Antibody mutations against an ArnR1-like winged helix-turn-helix protein

An arginine flanked by two glycines sits in a loop of the target, an ArnR1-like winged helix-turn-helix domain-containing protein from a Candidatus Bathyarchaeota archaeon. The site also includes helices rich in tyrosine and arginine. Every structure and binding outcome described here was computed, not measured.

Target sequence: MRGGARREGTPRLDGLRRFLKAVKELGPTSVYHAARESGLPYITAYRYTRYCLEKGLMASLRESGRGSLQLILTERGQKLLEALKALAAPEPAA

Starting antibody Fv: VH: QVQLQQSGAELARPGASVKLSCKASGYTFEYFEMSWVKQRTGQGLEWIGENNIFLGFTYHNEKFRGKATLTADKSSSTAYVQLSSLTSEDSAVYFCARVFKPEGMDYWGQGTLVTVSA VL: DVLMTQTPLSLPVSLGDQASISCRSSQSLLDKYGDNLLEWYLQKPGQSPKLLIYKASDRASGVPDRFSGSGSGTDFTLKISRVEAEDLGVYYCFQSRKSPLTFGGGTKLEIK

Folding the sequences together gives this model.
């Protein structure tokens, strides 16, 4: 078995950073458009949406109750994005 | 393969309620929205509402607010519409359809006939 | 509500003909990303509707290339380059831009 299974399912910091950045730049935005902007598979983007809503990193807006979920980044989400950007930045001397 | 299997025909009296089911297979149920569409005999299609099962909220056509209640059971991969206070205007075929935005209603159930008669 | 008006209501054709169906919306269906949130569905006699076209011009999986959609904003067209017997039924346009989501009244494609 060993090397035959794909890596599974915990949120990756790079994917989460891209997702938060997409919502920041596009927001208010749908899960679909945030997924496309962040380069995440659609199902992964839904899992990240649930995570971000549960952790208070994003909030959802329902446009006048008329049927589209829109995501926005919260203050907590913005702080995490900044931290993740710092973690992902290459060394300046490089 | 994606399949949506709807419950059998319903015969109901005015004032009653019925609960229609739509069992999904062949995909991860909660990751896709489920729409419900009404079609009266010989007539066109009318959107009832949509359930975002993953995030746990619904949208309704205002015409159906109070008439149709959309729910889902993730453990059985089944979506429901409950129609309350039935009148002859509710006699129709009711379809469930999976939604993959922005593509739309890409897979449909076979429909459930509801007949309301005194 | 967004009103969706289809013309014609009935379109008699001979097999092999080109067919053209119009759908007009009372409000623009263009979203902020430049996509027209308009879909076309076919309901064959005795069957459930089937998705043909989304975003006004994109064919759904498995839809033959004789089906093409065009248009933007408020005016949309579905064309069938060579009608086959399996294409007969009622065509509906559908907008998903604004709640409540609404269908057009339908266009019946039939042999004459």
């Amino acid at each position: 078995m060993r090397g035959g299974a794909r890596r599974e399912g915990t949120p990756r910091l790079d994917g989460l950073r891209r997702f938060l950045k997409a919502v920041k730049e596009l927001g208010p935005t749908s899960v679909y458009h945030a997924a496309r902007e962040s380069g995440l598979p659609y199902i992964t983007a839904y899992r990240y949406t649930r995570y971000c809503l549960e952790k208070g990193l994003m909030a959802s807006l329902r446009e006048s109750g008329r049927g589209s979920l829109q995501l926005i980044l919260t203050e907590r989400g913005q702080k995490l994005l900044e931290a993740l950007k710092a973690l992902a930045a290459p060394e300046p001397a490089a | 393969q994606v399949q949506l299997q709807q419950s059998g025909a319903e015969l109901a009296r005015p004032g009653a309620s019925v609960k229609l089911s739509c069992k999904a297979s062949g995909y991860t149920f909660e990751y896709f929205e489920m729409s419900w569409v009404k079609q009266r005999t010989g007539q066109g299609l009318e959107w009832i509402g949509e359930n975002n099962i993953f995030l746990g909220f619904t949208y309704h056509n205002e015409k159906f607010r109070g008439k149709a209640t959309l729910t889902a059971d993730k453990s059985s991969s089944t979506a429901y519409v409950q129609l309350s206070s039935l009148t002859s205007e509710d006699s129709a075929v009711y379809f469930c359809a999976r939604v993959f935005k922005p593509e739309g209603m890409d897979y449909w159930g076979q429909g459930t006939l509801v007949t309301v008669s005194a | 509500d967004v009103l969706m008006t289809q013309t014609p209501l009935s379109l008699p054709v001979s097999l092999g003909d080109q067919a053209s169906i119009s759908c007009r919306s009372s409000q623009s269906l263009l979203d902020k990303y430049g996509d027209n949130l308009l879909e076309w569905y076919l309901q064959k006699p005795g069957q459930s509707p089937k998705l043909l076209i989304y975003k006004a011009s994109d064919r759904a999986s498995g839809v033959p290339d004789r089906f093409s959609g065009s248009g933007s904003g408020t005016d949309f067209t579905l064309k069938i380059s060579r009608v086959e017997a399996e294409d007969l039924g009622v065509y509906y346009c559908f907008q998903s831009r604004k709640s409540p989501l609404t269908f057009g009244g339908g266009t019946k494609l039939e042999i004459k």

Numbering runs sequentially along each chain. Initially, heavy CDR-H1 and CDR-H2 lay against the target helix bearing Tyr46 and Arg50, while CDR-H3 and light CDR-L1 met target Tyr32 and His33, respectively. Each round was compared with the baseline, the best design up to that point.

Round 1. Light K98Q left predicted binding about the same. Lys98 in CDR-L3 had no consistent contact, whereas glutamine rested against target Ser64. This small addition brought no evident benefit, and lysine stayed.

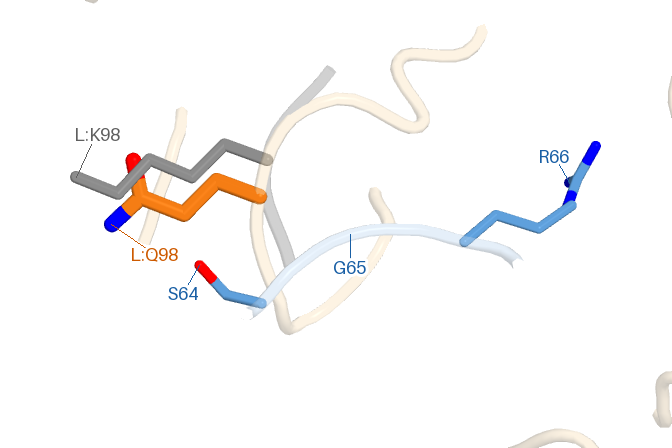
Light K98Q beside target Ser64, Gly65 and Arg66, with the old side chain gray, the new one orange and target residues blue. Here and below, any dashes link polar atoms that lie close in one sampled model; the text follows the consensus of the predictions, so the two can differ.

Round 2. Heavy Y31F+F54Y+Y59N ranked level with the baseline and was not kept. Position 31 shifted from target Ile43 to Tyr46 and Arg47. Tyr54 still lay against target Tyr46 and Arg50, but lacked phenylalanine's Arg47 contact and backbone hydrogen bond to Arg50. Asn59 lost tyrosine's hydrogen bond to the target Leu69 backbone. Gains and losses may have cancelled.

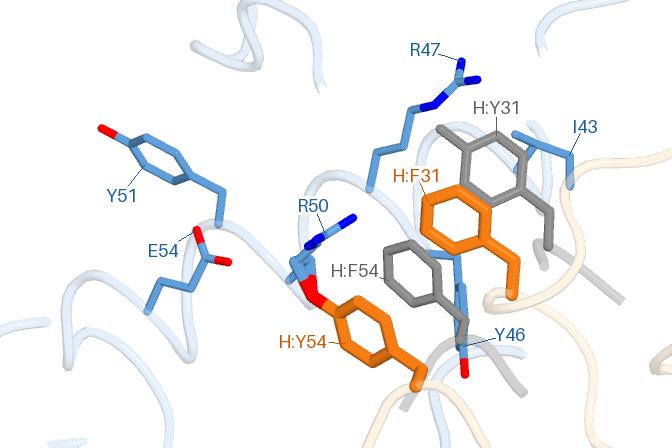
Heavy F54Y and Y31F with target Ile43, Tyr46, Arg47 and Arg50.

Round 3. Heavy F54E was a poorer predicted binder and was dropped. Phe54 in CDR-H2 had covered target Tyr46, Arg47 and Arg50, and the glutamate variant could not be placed reliably. Despite the nearby positive charges, a carboxylate apparently could not replace the ring's broad nonpolar face.

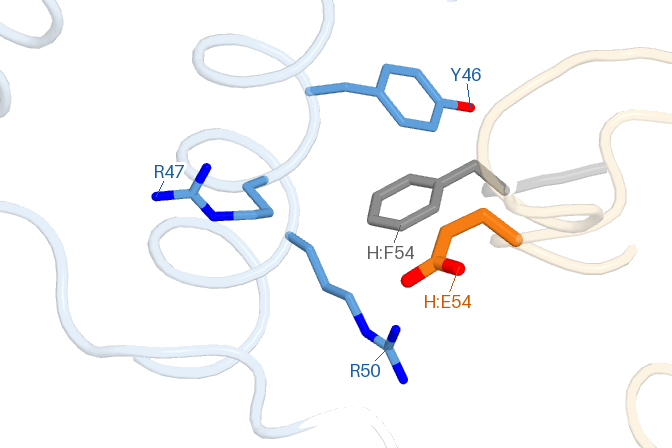
Heavy F54E with target Tyr46, Arg47 and Arg50.

Round 4. Heavy F54W also ranked worse, so phenylalanine remained. Again there was no trustworthy model to compare with the old contacts on the target helix. Tryptophan is aromatic too, but its double ring may have been too large for this spot.

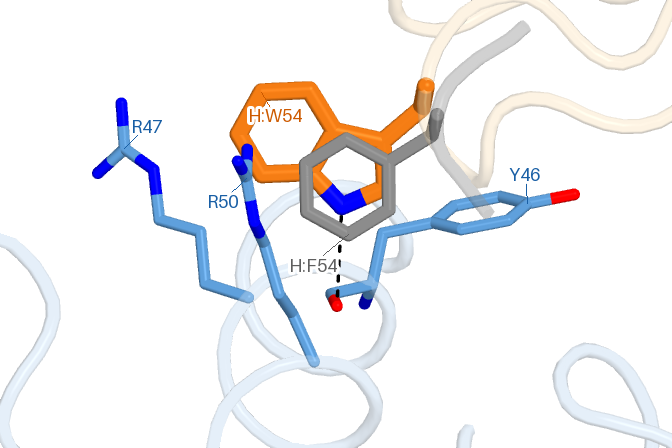
Heavy F54W with target Tyr46, Arg47 and Arg50.

Round 5. Light S99T was predicted to be helpful and became the baseline. Serine in CDR-L3 had held no stable contact. Threonine hydrogen-bonded through its backbone to target Ser64 and also bonded to the Gly65 backbone, perhaps because its branched side chain steadied the loop. Elsewhere, heavy Phe32 gained target Ile43, heavy Leu55 left target Tyr46 and Thr49, and heavy Tyr59 left target Gly67.

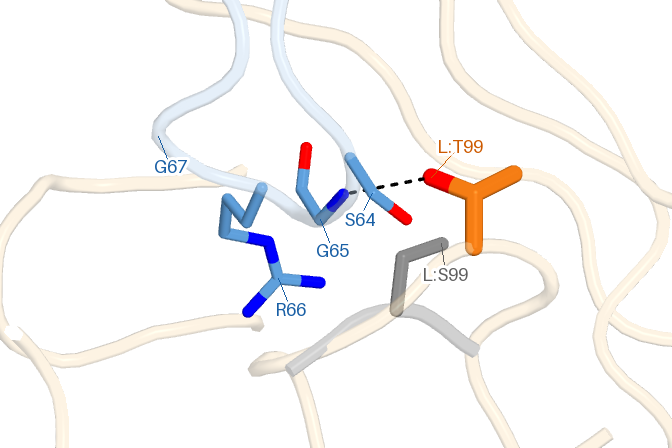
Light S99T with target Ser64, Gly65, Arg66 and Gly67.

Round 6. With heavy Y59K, the modelled interaction got weaker, and tyrosine was retained. Tyr59 in CDR-H2 by now only grazed the target, whereas lysine hydrogen-bonded to target Ser68 and the backbones of Glu63 and Gly65. These added bonds did not explain the decline, though a positive charge near target Arg62 and Arg66 may have been costly.

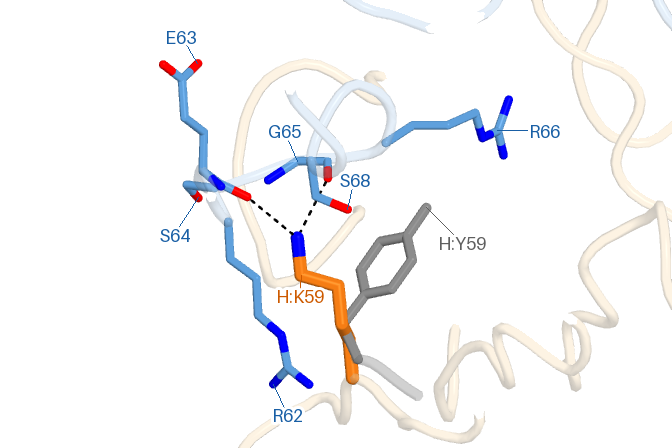
Heavy Y59K with target Arg62, Glu63, Gly65, Arg66 and Ser68.

Round 7. Heavy N52E+K101I with light D58N gave a better predicted binder, and all three were carried forward. In CDR-H3, Ile101 gave up lysine's hydrogen bond to the target Arg66 backbone but packed against Arg66 and Gly67. Heavy position 52 went from no lasting contact to brushing target Leu69, and light 58 had none before or after. The heavy mutations made the surface less positive, plausibly suiting the target's arginines, but no single mutation could be credited.

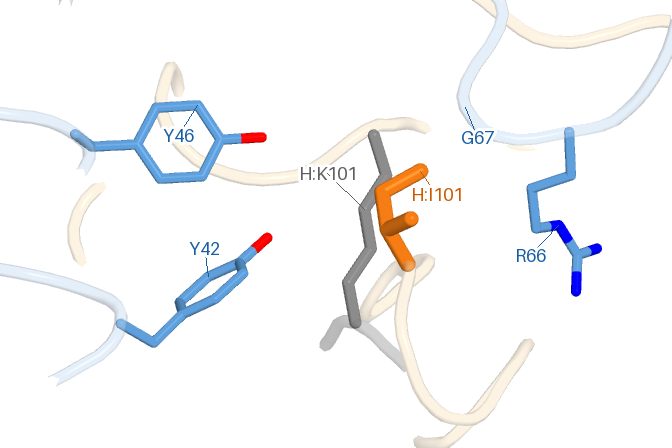
Heavy K101I with target Tyr42, Tyr46, Arg66 and Gly67.

Round 8. Heavy F54R was predicted to bind far more weakly and was rejected. Phenylalanine had been lying across target Tyr46, Thr49 and Arg50, while arginine kept only Tyr46. The salt bridge from heavy Glu30 to target Arg50 also vanished. Poorer packing and repulsion between the arginines probably both contributed.

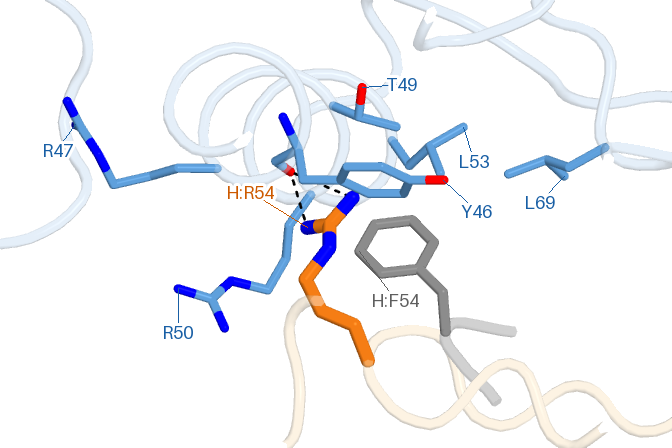
Heavy F54R with target Tyr46, Thr49 and Arg50.

Round 9. Heavy I101H was predicted to be harmless, though no better, so isoleucine stayed. Histidine packed against the same target residues, Arg66 and Gly67, suggesting that this contact did not depend on an aliphatic side chain.

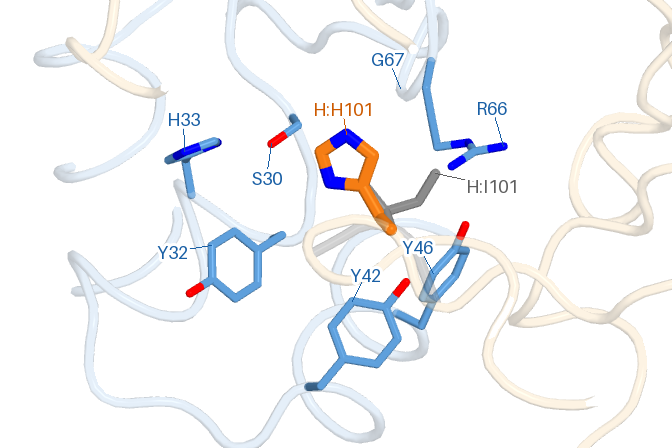
Heavy I101H with target Tyr42, Tyr46, Arg66 and Gly67.

Round 10. Light T99D ranked about the same and was not adopted. Aspartate preserved threonine's hydrogen bonds to target Ser64 and Gly65 and added packing against Ser64, while light Leu101 lost touch with target Arg66. Either compact polar residue seemed able to hold the loop.

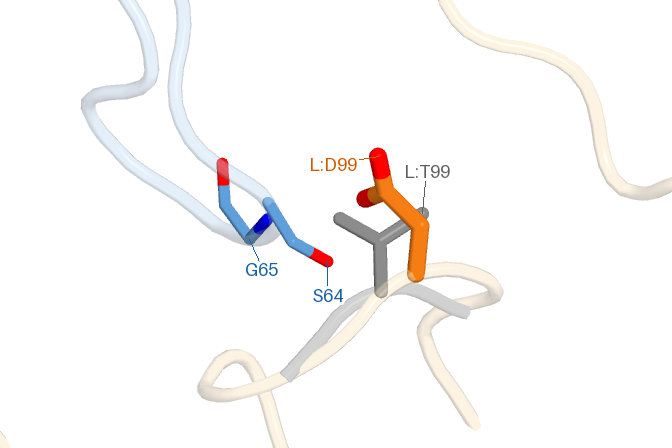
Light T99D with target Ser64 and Gly65.

Round 11. Heavy Y31K+G104R with light D35E ranked far worse and was discarded. Lys31 kept tyrosine's packing on target Ile43 and Tyr46 but lost its backbone hydrogen bond to Tyr42. Arg104, like glycine, only skimmed target Arg66, and light Glu35 lost aspartate's faint contact with target His33. Heavy Glu30 lost its salt bridge, and the CDR-H2 packing shifted. Added positive charge was a plausible cause, although the mutations were not tested separately.

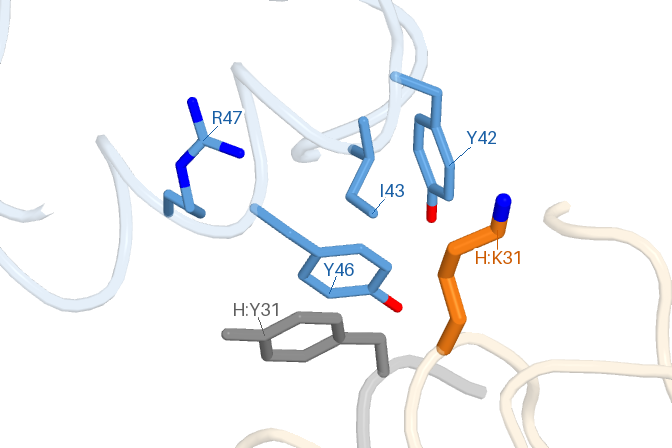
Heavy Y31K with target Tyr42, Ile43, Tyr46 and Arg47.

Round 12. Light D35N made no appreciable difference to predicted binding, and aspartate remained. Both side chains in CDR-L1 only brushed target His33, so the charge at this peripheral position seemed to matter little.

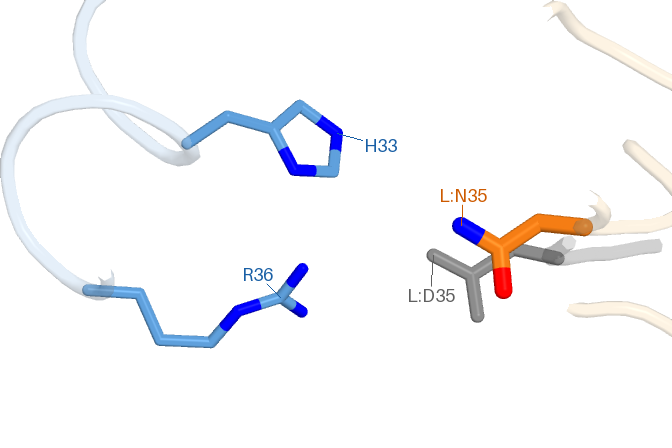
Light D35N with target His33 and Arg36.

Round 13. Light E39R was a far poorer predicted binder and was set aside. Glu39 in CDR-L1 had formed a salt bridge with target Arg66, and the variant yielded no dependable model. Reversing the charge presumably turned that attraction into repulsion.

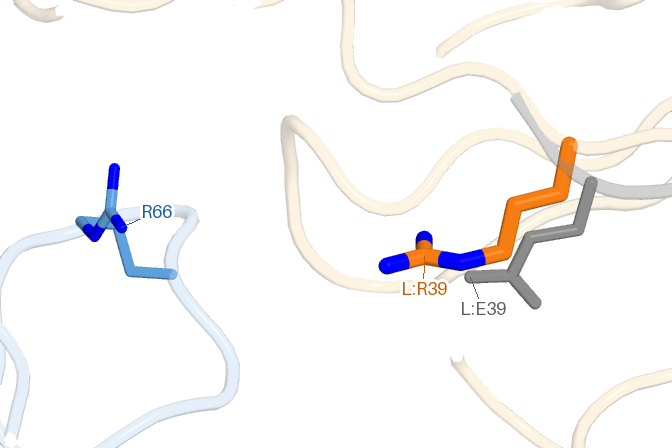
Light E39R with target Arg66.

Round 14. Heavy V99W was predicted to be very harmful, so valine stayed in CDR-H3. Both residues packed against target Arg66, but with tryptophan, heavy Ile101 lost target Gly67 and light Thr99 lost its bond to target Ser64. Heavy Tyr59 gained target Arg62. The large ring probably crowded the target loop out of position.

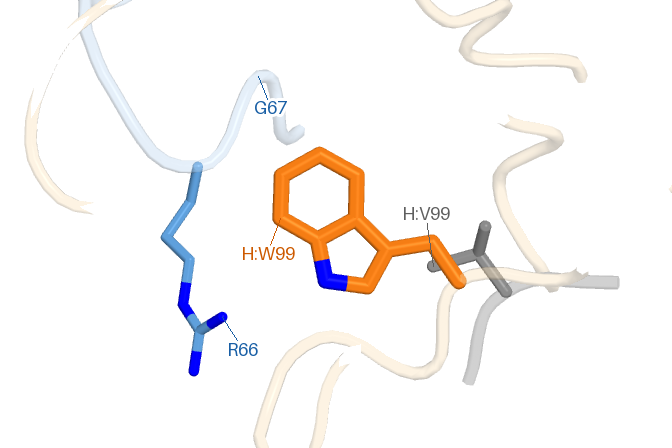
Heavy V99W with target Arg66 and Gly67.

Round 15. Heavy I101G was predicted to bind far more tightly and became the baseline. Isoleucine's packing on target Arg66 and Gly67 gave way to a hydrogen bond from the glycine backbone to Arg66. Heavy Phe100 and Glu103 both gained packing on target Tyr32, and Glu103 also hydrogen-bonded to it, while light Leu101 lost Arg66. Glycine probably gave CDR-H3 room and flexibility that neither isoleucine nor histidine allowed.

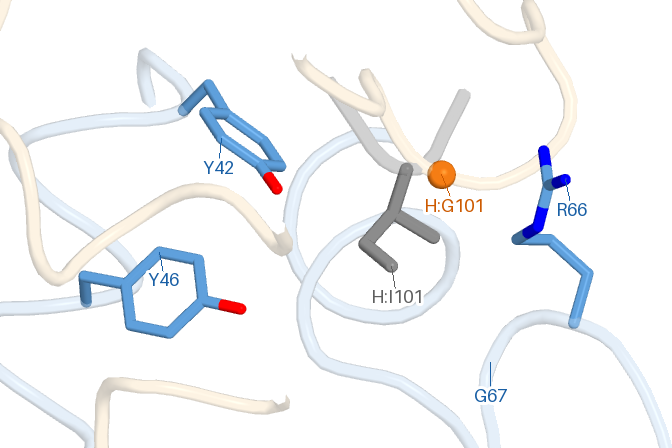
Heavy I101G with target Tyr42, Tyr46, Arg66 and Gly67.

Round 16. Light T99Y weakened the modelled interaction, and threonine was kept. Tyrosine packed against target Ser64 and Gly65 and retained the Gly65 hydrogen bond, but lost the one to Ser64. Although heavy Tyr59 gained a bond to target Arg62, heavy Gly101 lost its bond to Arg66, and two binder leucines lost packing. The ring seemed too bulky where threonine and aspartate had fitted.

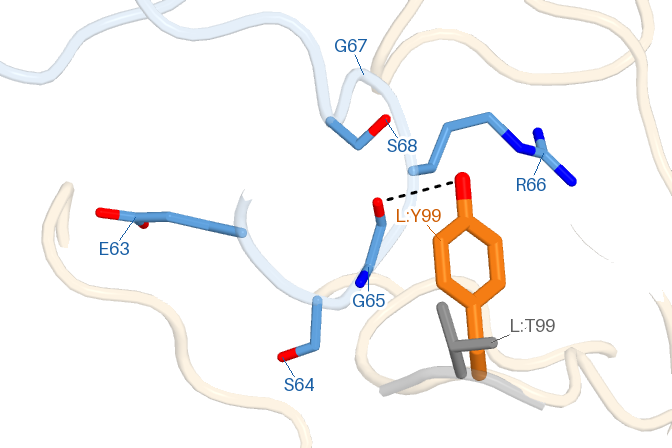
Light T99Y with target Ser64, Gly65, Arg66 and Gly67.

The best design came from round 15 and carried heavy N52E+I101G and light D58N+S99T, with the original heavy Lys101 having passed through isoleucine to glycine. It ranked far better than the start, and its interface was predicted with confidence.

Final sequence: VH: QVQLQQSGAELARPGASVKLSCKASGYTFEYFEMSWVKQRTGQGLEWIGENEIFLGFTYHNEKFRGKATLTADKSSSTAYVQLSSLTSEDSAVYFCARVFGPEGMDYWGQGTLVTVSA VL: DVLMTQTPLSLPVSLGDQASISCRSSQSLLDKYGDNLLEWYLQKPGQSPKLLIYKASNRASGVPDRFSGSGSGTDFTLKISRVEAEDLGVYYCFQSRKTPLTFGGGTKLEIK

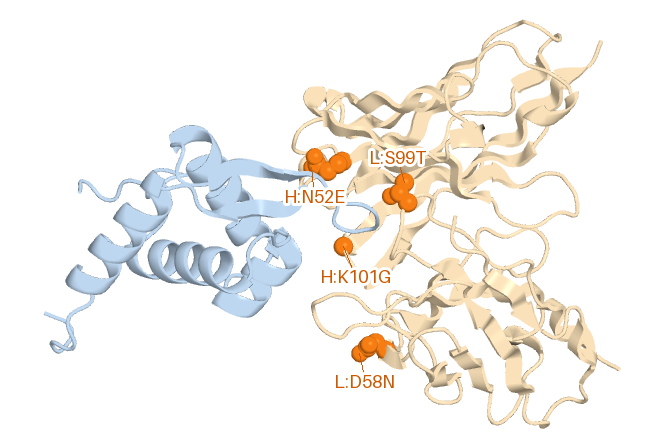
The final complex, with the target pale blue, the binder pale orange and side chains that differ from the start as orange spheres.

The predictions favored a close, acidic setting for target Arg66. It formed salt bridges with light Glu39 and heavy Glu50, packed against heavy Val99, and hydrogen-bonded to the backbones of heavy Gly101 and light Ser96. Glycine was preferred at heavy 101, and threonine or aspartate at light 99, facing target Ser64 and Gly65.

On the helices, the models favored phenylalanine at heavy 54 against target Tyr46, Thr49 and Arg50, with tyrosine tolerated in one combination. Heavy Tyr31 covered target Ile43 and Tyr46, and heavy Phe100, Pro102 and Glu103 gathered around target Tyr32. Heavy Glu30 and Glu52 paired with target Arg50 and Arg62, respectively, though neither was tested alone.

The predictions argued against new positive charge at light 39 or heavy 54 and 59, large rings at position 99 of either chain, and glutamate or tryptophan at heavy 54. Overall, they favored acidic partners for the target's arginines, moderately sized rings against its helices, and room for its loop.